Side-chain swaps in a nanobody against a pyridoxamine 5'-phosphate oxidase N-terminal domain-containing protein

The starting design was a 116-residue nanobody that lay across strands, loops and a helix of its target, a pyridoxamine 5'-phosphate oxidase N-terminal domain-containing protein. All structures and outcomes here were computed, and none was checked by experiment.

Target sequence: MTSIERLLEVYPLSPAPNSLAKESVTILPTHARVIAASPFCVIATVGDGGLDQSPRGDAPGFVTVRDERTLVVPDRRGNNRLDTLRNVVADPRVGLVFLVPGVGEELRVRGTAVVSTDPAELARHEVRGVRPASVLVVTVERVYFQCARAIKRSRLWDNEARVDPGTVPSAGQMTREAGGFGSDDEAADYDRELDARQDATLY

Starting nanobody, numbered sequentially rather than by an antibody scheme: QLQLVESGGGLVQAGGSLRLSCTASGSAYDMGWFRQGPGKEREFVAYINSYIDSTYYADSVKGRFTISRDNAKNTLYLQMNSLKSEDTAVYYCAAYDYENYGTYVWGKGTRVTVSS

Predicted complex (target, then binder):
């Protein structure tokens, strides 16, 4: 499918009026309450290497609303790849999706971001005595909520739909297949140590 | 440029109370208090955001300090009760500066000294 004309032959219907009405150019008070309840979001960025997406998770409300057009996202300890930050410096366009466990609707945000190392911003996001090295300041251009269908179809918040972790390849197994380890024993060692290491370095 | 002027600092005995005020030259949704004690980095104390009607406090001051504002007067308050010697600091009023990529506009500070 390489043309909009051909695409519209498959999708001839117009968007429903209520679907268009869900979009806002500002963070409405109801949107702000959803963000305040959210412990998890994914931030999408664009850079020289292409589109990237990065999960961000913390206590609910870790992303703060400063006014109708401004969000602040702390940059917590991670793997030091800096893919998100490098992208934002090169091209400020960002997209965010907020998830609230137990809630089927998702909140989506589009805007632009800058990286800030202002000492007061860092101090304001201190957790367990640790300040983030930077924050992302997002200027919001569009906000809308996504219907619950994807969450409902996937049963993402249903406890009965949870998989047994042993039925899914481990981080060590995936790393070995990618060429990072030479043996099953190295992959198993990686897995045994991973959980404790991650817990010790959350901040 | 938004300007902030603090007042209400002074000397108080441990267990006492003070009320700090900060008058702003214009409106800002997100305002707060920071403090810097002797030999320490400037630390967060509390903020209030009038767009979402939220307040937030540093753990060290929860239950003892109350932030509030009077939007008609563009005035921010910090009620400090049950003061401890650890609360001795210069207290700064701050407002979020949306024109300079998430920096703050600062007042000059007001000194609070808690005597043992």

On one side, binder Asn49 and Tyr51 hydrogen-bonded to the target backbone, while binder Tyr29, Ile52, Tyr96 and Tyr98 gathered around target Val65, Arg66 and Asp67. On the other, binder Phe34, Phe44, Tyr47 and Trp106 covered the target helix bearing Ala120 and Arg124. Binder Asp30 and Tyr104 reached both Arg66 and Arg124, and binder Glu41 and Arg42 held target Arg131. Each trial swapped residues in the best binder so far, called the template, and was compared with it.

Trial 1 combined p.Asn49Ser with p.Tyr101Phe and was predicted to diminish binding sharply. Binder Asn49 had hydrogen-bonded to the backbone of target Val65 and Arg66, and binder Tyr101 had rested on target Val114. The variant could not be placed reliably. Serine may be too short to keep those bonds, but the swaps were not separated.

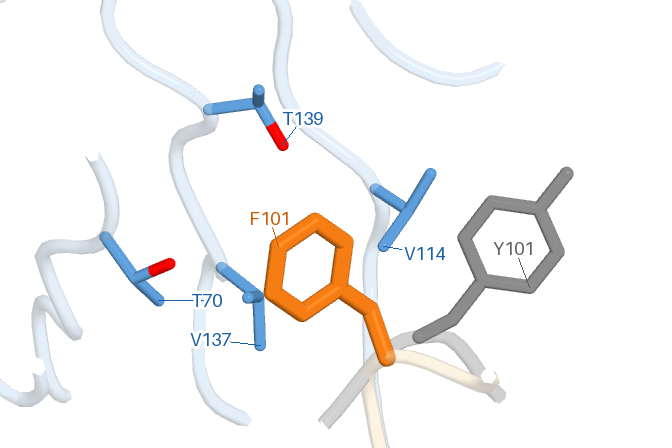
The p.Tyr101Phe swap overlaid on the template pose, with the old side chain gray, the new one orange, and target Thr70, Val114, Val137 and Thr139 blue. In every panel, a dashed line is a polar contact in that particular model; the text goes by what most predictions agree on, which may be fewer bonds.

In trial 2, p.Ile52Val and p.Tyr56Asp made the modelled interaction stronger, and both entered the template. The smaller valine still lay against target Val65, and binder position 56 had no steady contact before or after. Binder Asp30 and Tyr96 lost their packing against target Arg66, so the contacts did not explain the gain.

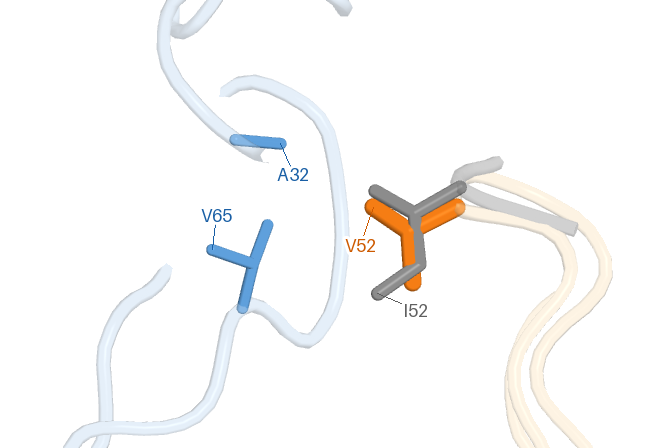
The p.Ile52Val swap beside target Ala32 and Val65.

Trial 3, p.Tyr101Gly with p.Gly102Glu, greatly underperformed in silico. Binder Tyr101 had leaned on target Val114 and Val137, while binder Gly102 had grazed target Asp118 and Val137. No dependable pose emerged. A glutamate might have been crowded there, or repelled by target Asp118.

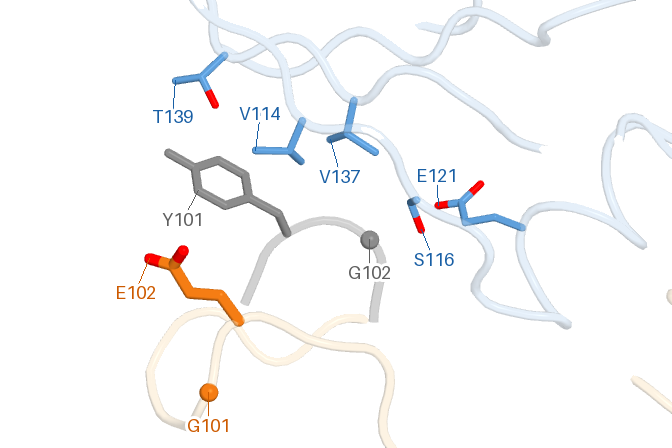
The p.Tyr101Gly and p.Gly102Glu swaps overlaid on the template pose, near target Val114, Glu121 and Val137.

Trial 4 made p.Tyr104Phe alone, which was predicted to be very damaging. Binder Tyr104 had packed against target Asp118, Ala120 and Glu121 and hydrogen-bonded to target Arg124. Phenylalanine lacks only the hydroxyl, yet the variant had no convincing placement, suggesting that the polar tip mattered as well as the ring.

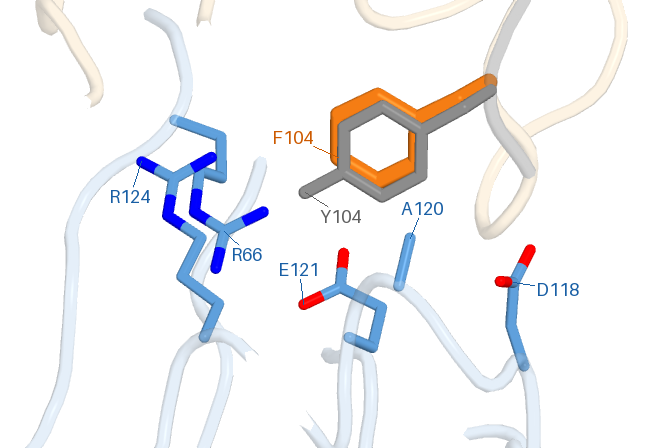
The p.Tyr104Phe swap overlaid on the template pose, among target Arg66, Ala120, Glu121 and Arg124.

With p.Tyr47Arg in trial 5, the modelled interaction became much weaker. The binder tyrosine had lain against target Arg124. The new pose was uncertain, but placing one positive charge beside another was a plausible cause.

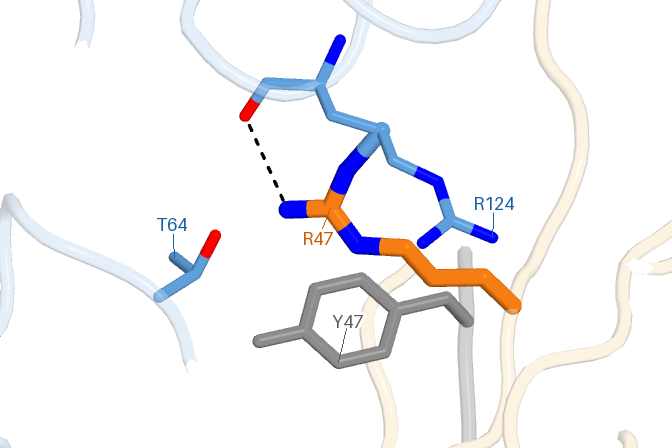
The p.Tyr47Arg swap near target Thr64 and Arg124.

Trial 6 paired p.Tyr51Ile with p.Gly102His and was expected to hurt binding badly. Binder Tyr51 had hydrogen-bonded to the backbone of target Ile27 and covered target Val65, Asp67 and Glu68. Isoleucine cannot make that bond, and histidine added bulk where binder Gly102 had only brushed the target. Either could explain why the variant found no clear pose.

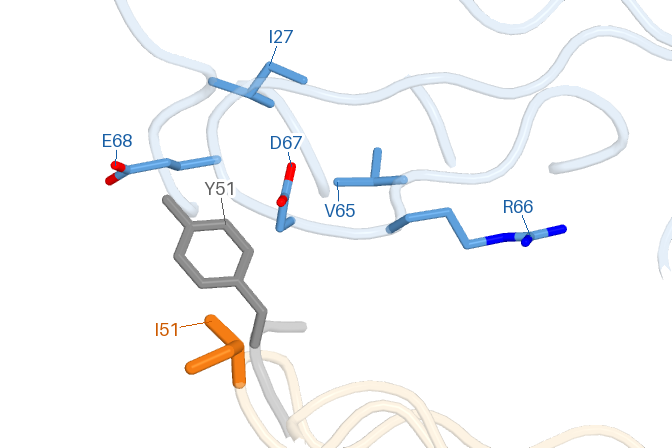
The p.Tyr51Ile swap overlaid on the template pose, with target Ile27, Val65, Asp67 and Glu68.

In trial 7, p.Tyr29Leu and p.Asp30Ser together underperformed by a wide margin in silico. They removed a ring from beside target Asp67 and the charge that had formed a salt bridge with target Arg124. The new contacts could not be trusted, and either loss may have contributed.

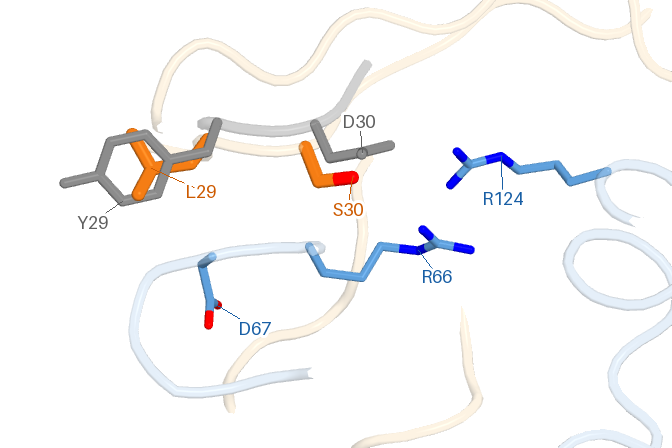
The p.Tyr29Leu and p.Asp30Ser swaps beside target Arg66, Asp67 and Arg124.

Trial 8 tested p.Tyr101Gly by itself; it was predicted to boost binding and was carried forward. Glycine gave up the packing against target Val114 and Val137 and made no lasting contact, so the benefit had no direct explanation, although a more flexible loop may have settled better. This variant differed from that of trial 3 only at binder position 102, which pointed to the glutamate as the earlier problem.

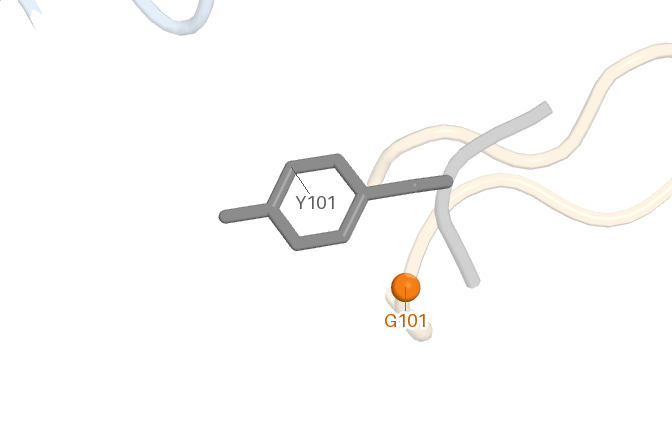
The p.Tyr101Gly swap, with the old binder overlaid on the new pose and no target residue near enough to draw.

Trial 9 introduced p.Asp30Tyr, and the modelled interaction weakened greatly. In this template, binder Asp30 formed salt bridges with target Arg66 and Arg124. A bulky neutral ring probably could not replace a compact negative charge between them, and no reliable pose was found.

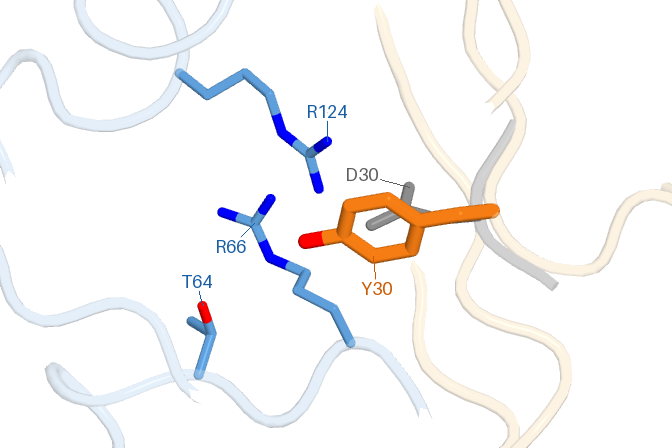
The p.Asp30Tyr swap overlaid on the template pose, near target Thr64, Arg66 and Arg124.

The swaps of trial 10, p.Tyr47Asp and p.Tyr104Gln, were predicted to be highly damaging. Binder Asp47 exchanged packing against target Arg124 for salt bridges with it and Arg66. Binder Gln104 kept a hydrogen bond to target Glu121, but lost the bond to Arg124 and the packing against target Asp118, Ala120 and Glu121. The new charge pairs apparently did not make up for what was removed.

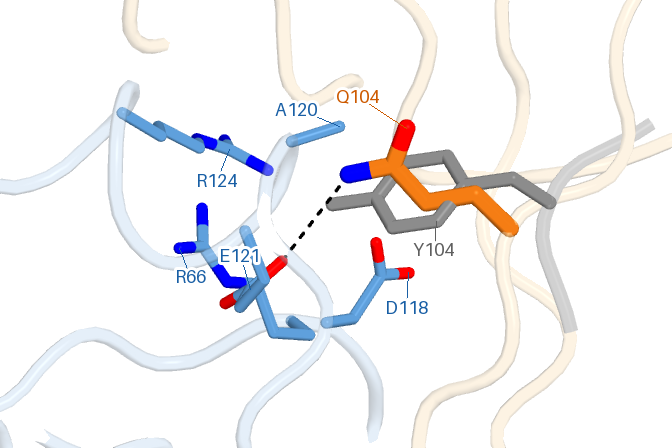
The p.Tyr104Gln swap among target Arg66, Asp118, Ala120, Glu121 and Arg124.

Trial 11 joined p.Tyr51Arg to p.Tyr104Asn and was predicted to diminish binding severely. Arginine might seem suited to target Asp67 and Glu68, but the variant had no credible placement. Losing two rings that both packed and hydrogen-bonded was the likely cost, though their shares were unknown.

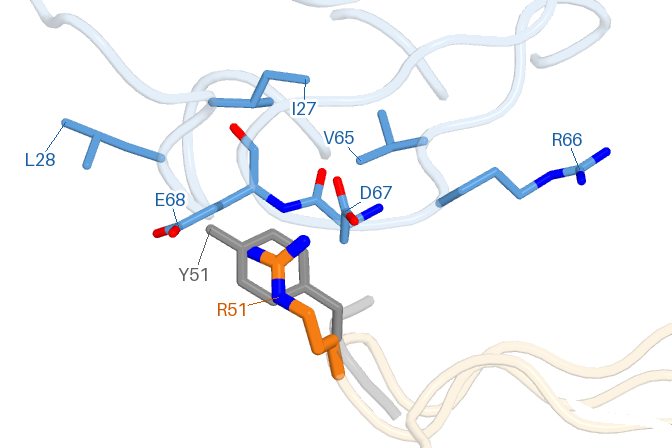
The p.Tyr51Arg swap overlaid on the template pose, with target Ile27, Val65, Asp67 and Glu68.

Trial 12, p.Tyr47Ala with p.Val52Thr, outperformed the template in silico and replaced it. Binder Ala47 scarcely reached target Arg124, while binder Thr52, similar in shape to valine, stayed against target Val65. Binder Asp30 regained packing against target Arg66, although binder Tyr51 and Tyr104 lost contact with target Val65 and Asp118, respectively. Removing the ring may have given the target arginines more room.

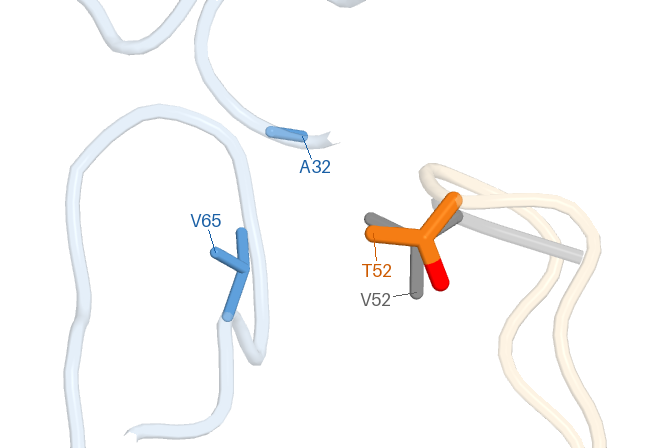
The p.Val52Thr swap beside target Ala32 and Val65.

In trial 13, p.Tyr51Ile and p.Thr103His left the modelled interaction far weaker. Binder Ile51 still touched target Asp67 and Glu68 but lacked the hydrogen bond to target Ile27, and binder His103 lost threonine's faint contact with target Asp118. The missing bond seemed the likelier cause, although binder Tyr51 was never swapped alone.

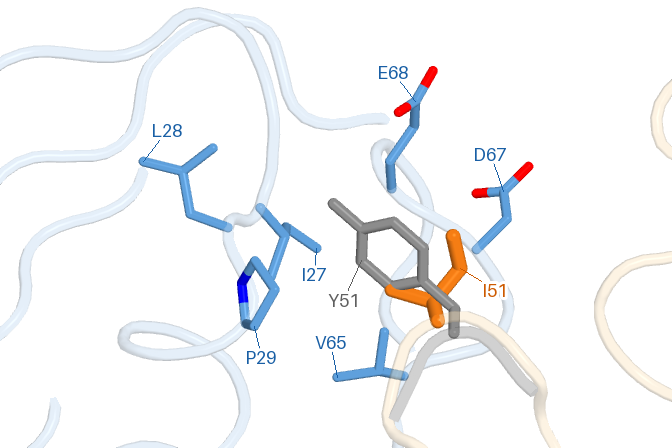
The p.Tyr51Ile swap near target Ile27, Pro29, Asp67 and Glu68.

Trial 14 brought together p.Tyr98Asp and p.Tyr104Ile, a pair expected to hurt binding greatly. The first put a negative charge where a ring had rested on target Asp67, inviting repulsion. The second removed the group that had hydrogen-bonded to target Arg66 and Arg124. Without a trustworthy pose, both explanations remained inferences.

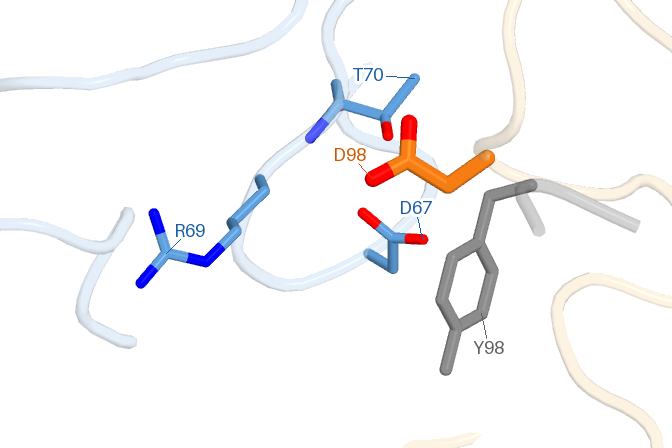
The p.Tyr98Asp swap overlaid on the template pose, beside target Asp67, Arg69 and Thr70.

Trial 15 made the single reversal p.Ala47Tyr, which underperformed heavily in silico. The ring again packed against target Arg124, so more contact did not mean a better design. This comparison isolated binder position 47: at least alongside binder Thr52, alanine was favored, perhaps because tyrosine constrained the target arginine.

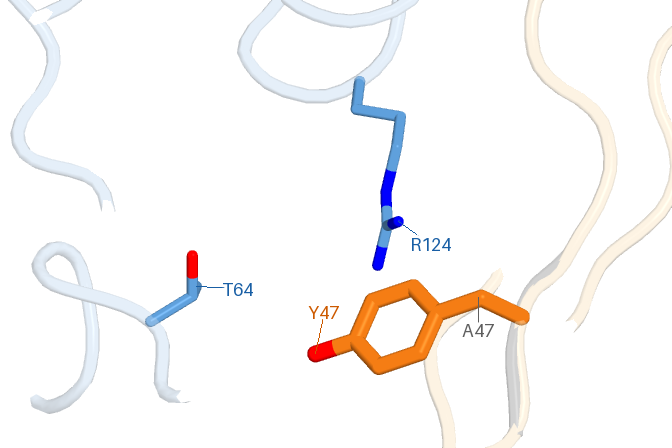
The p.Ala47Tyr swap near target Thr64 and Arg124.

For trial 16, p.Asp30Trp and p.Ala47Asp were predicted to be severely damaging. Neither new side chain held a steady contact, the salt bridge to target Arg124 disappeared, and the nanobody shifted. Binder Asn49 and Tyr104 lost hydrogen bonds to target Arg66 and Arg124, respectively, and binder Tyr51 left target Asp67. An acid at binder position 47 evidently did not stand in for the one at 30.

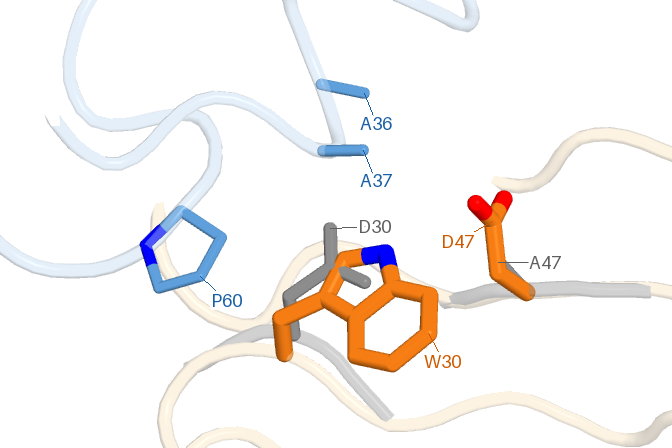
The p.Asp30Trp and p.Ala47Asp swaps, with the old binder overlaid on the new pose, near target Ala36, Ala37 and Pro60.

Trial 17 combined p.Asp30Tyr with p.Tyr98His, and the modelled interaction grew much weaker. Binder Tyr30 still packed against target Arg66 but offered Arg124 a hydrogen bond in place of a salt bridge. Binder His98 hydrogen-bonded to target Asp67, and binder Asp56 gained a salt bridge with target Arg124. However, binder Asn49 and Tyr104 lost the same bonds as in trial 16, suggesting that a large residue at position 30 disturbed the surrounding network, though the histidine could have contributed.

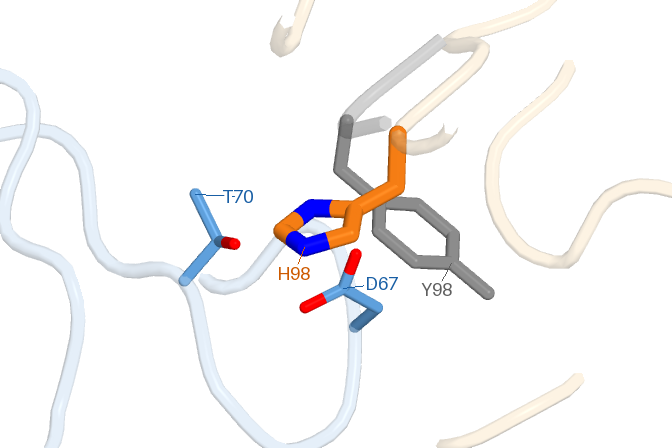
The p.Tyr98His swap beside target Asp67 and Thr70.

The best design was that of trial 12, which far outperformed the start in silico and had a confidently predicted interface. Relative to the start, it carried p.Tyr47Ala, p.Ile52Thr, p.Tyr56Asp and p.Tyr101Gly.

Final nanobody: QLQLVESGGGLVQAGGSLRLSCTASGSAYDMGWFRQGPGKEREFVAAINSYTDSTDYADSVKGRFTISRDNAKNTLYLQMNSLKSEDTAVYYCAAYDYENGGTYVWGKGTRVTVSS

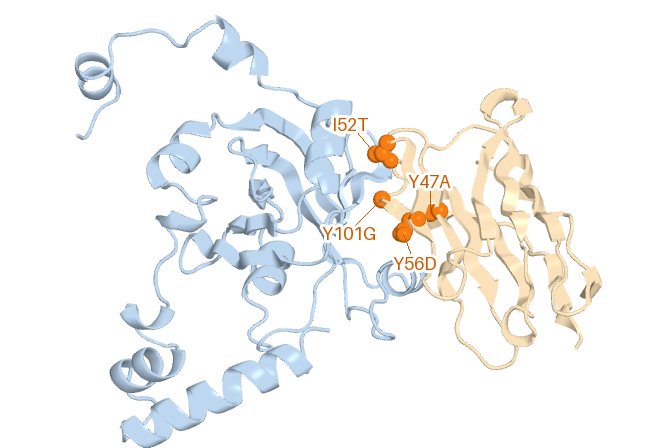
The final complex, with the target pale blue, the binder pale orange and the side chains that differ from the start as orange spheres.

Overall, the predictions favored a binder organized around target Arg66 and Arg124, with a compact acid at binder position 30 and a tyrosine, hydroxyl included, at 104. Paired swaps gave less direct support for keeping binder Asn49 and Tyr51 bonded to the target backbone, and binder Tyr29 and Tyr98 against target Asp67. Binder Phe34, Phe44 and Trp106 on the helix, Tyr96 on the strands, and Glu41 and Arg42 at target Arg131 completed the interface but were never varied.

The predictions also favored small residues at binder positions 47 and 101, and accepted a short branched side chain at 52 against target Val65. They argued against arginine or a restored ring at binder position 47, aromatic bulk at 30, glutamate at 102, and every tested replacement of Tyr104.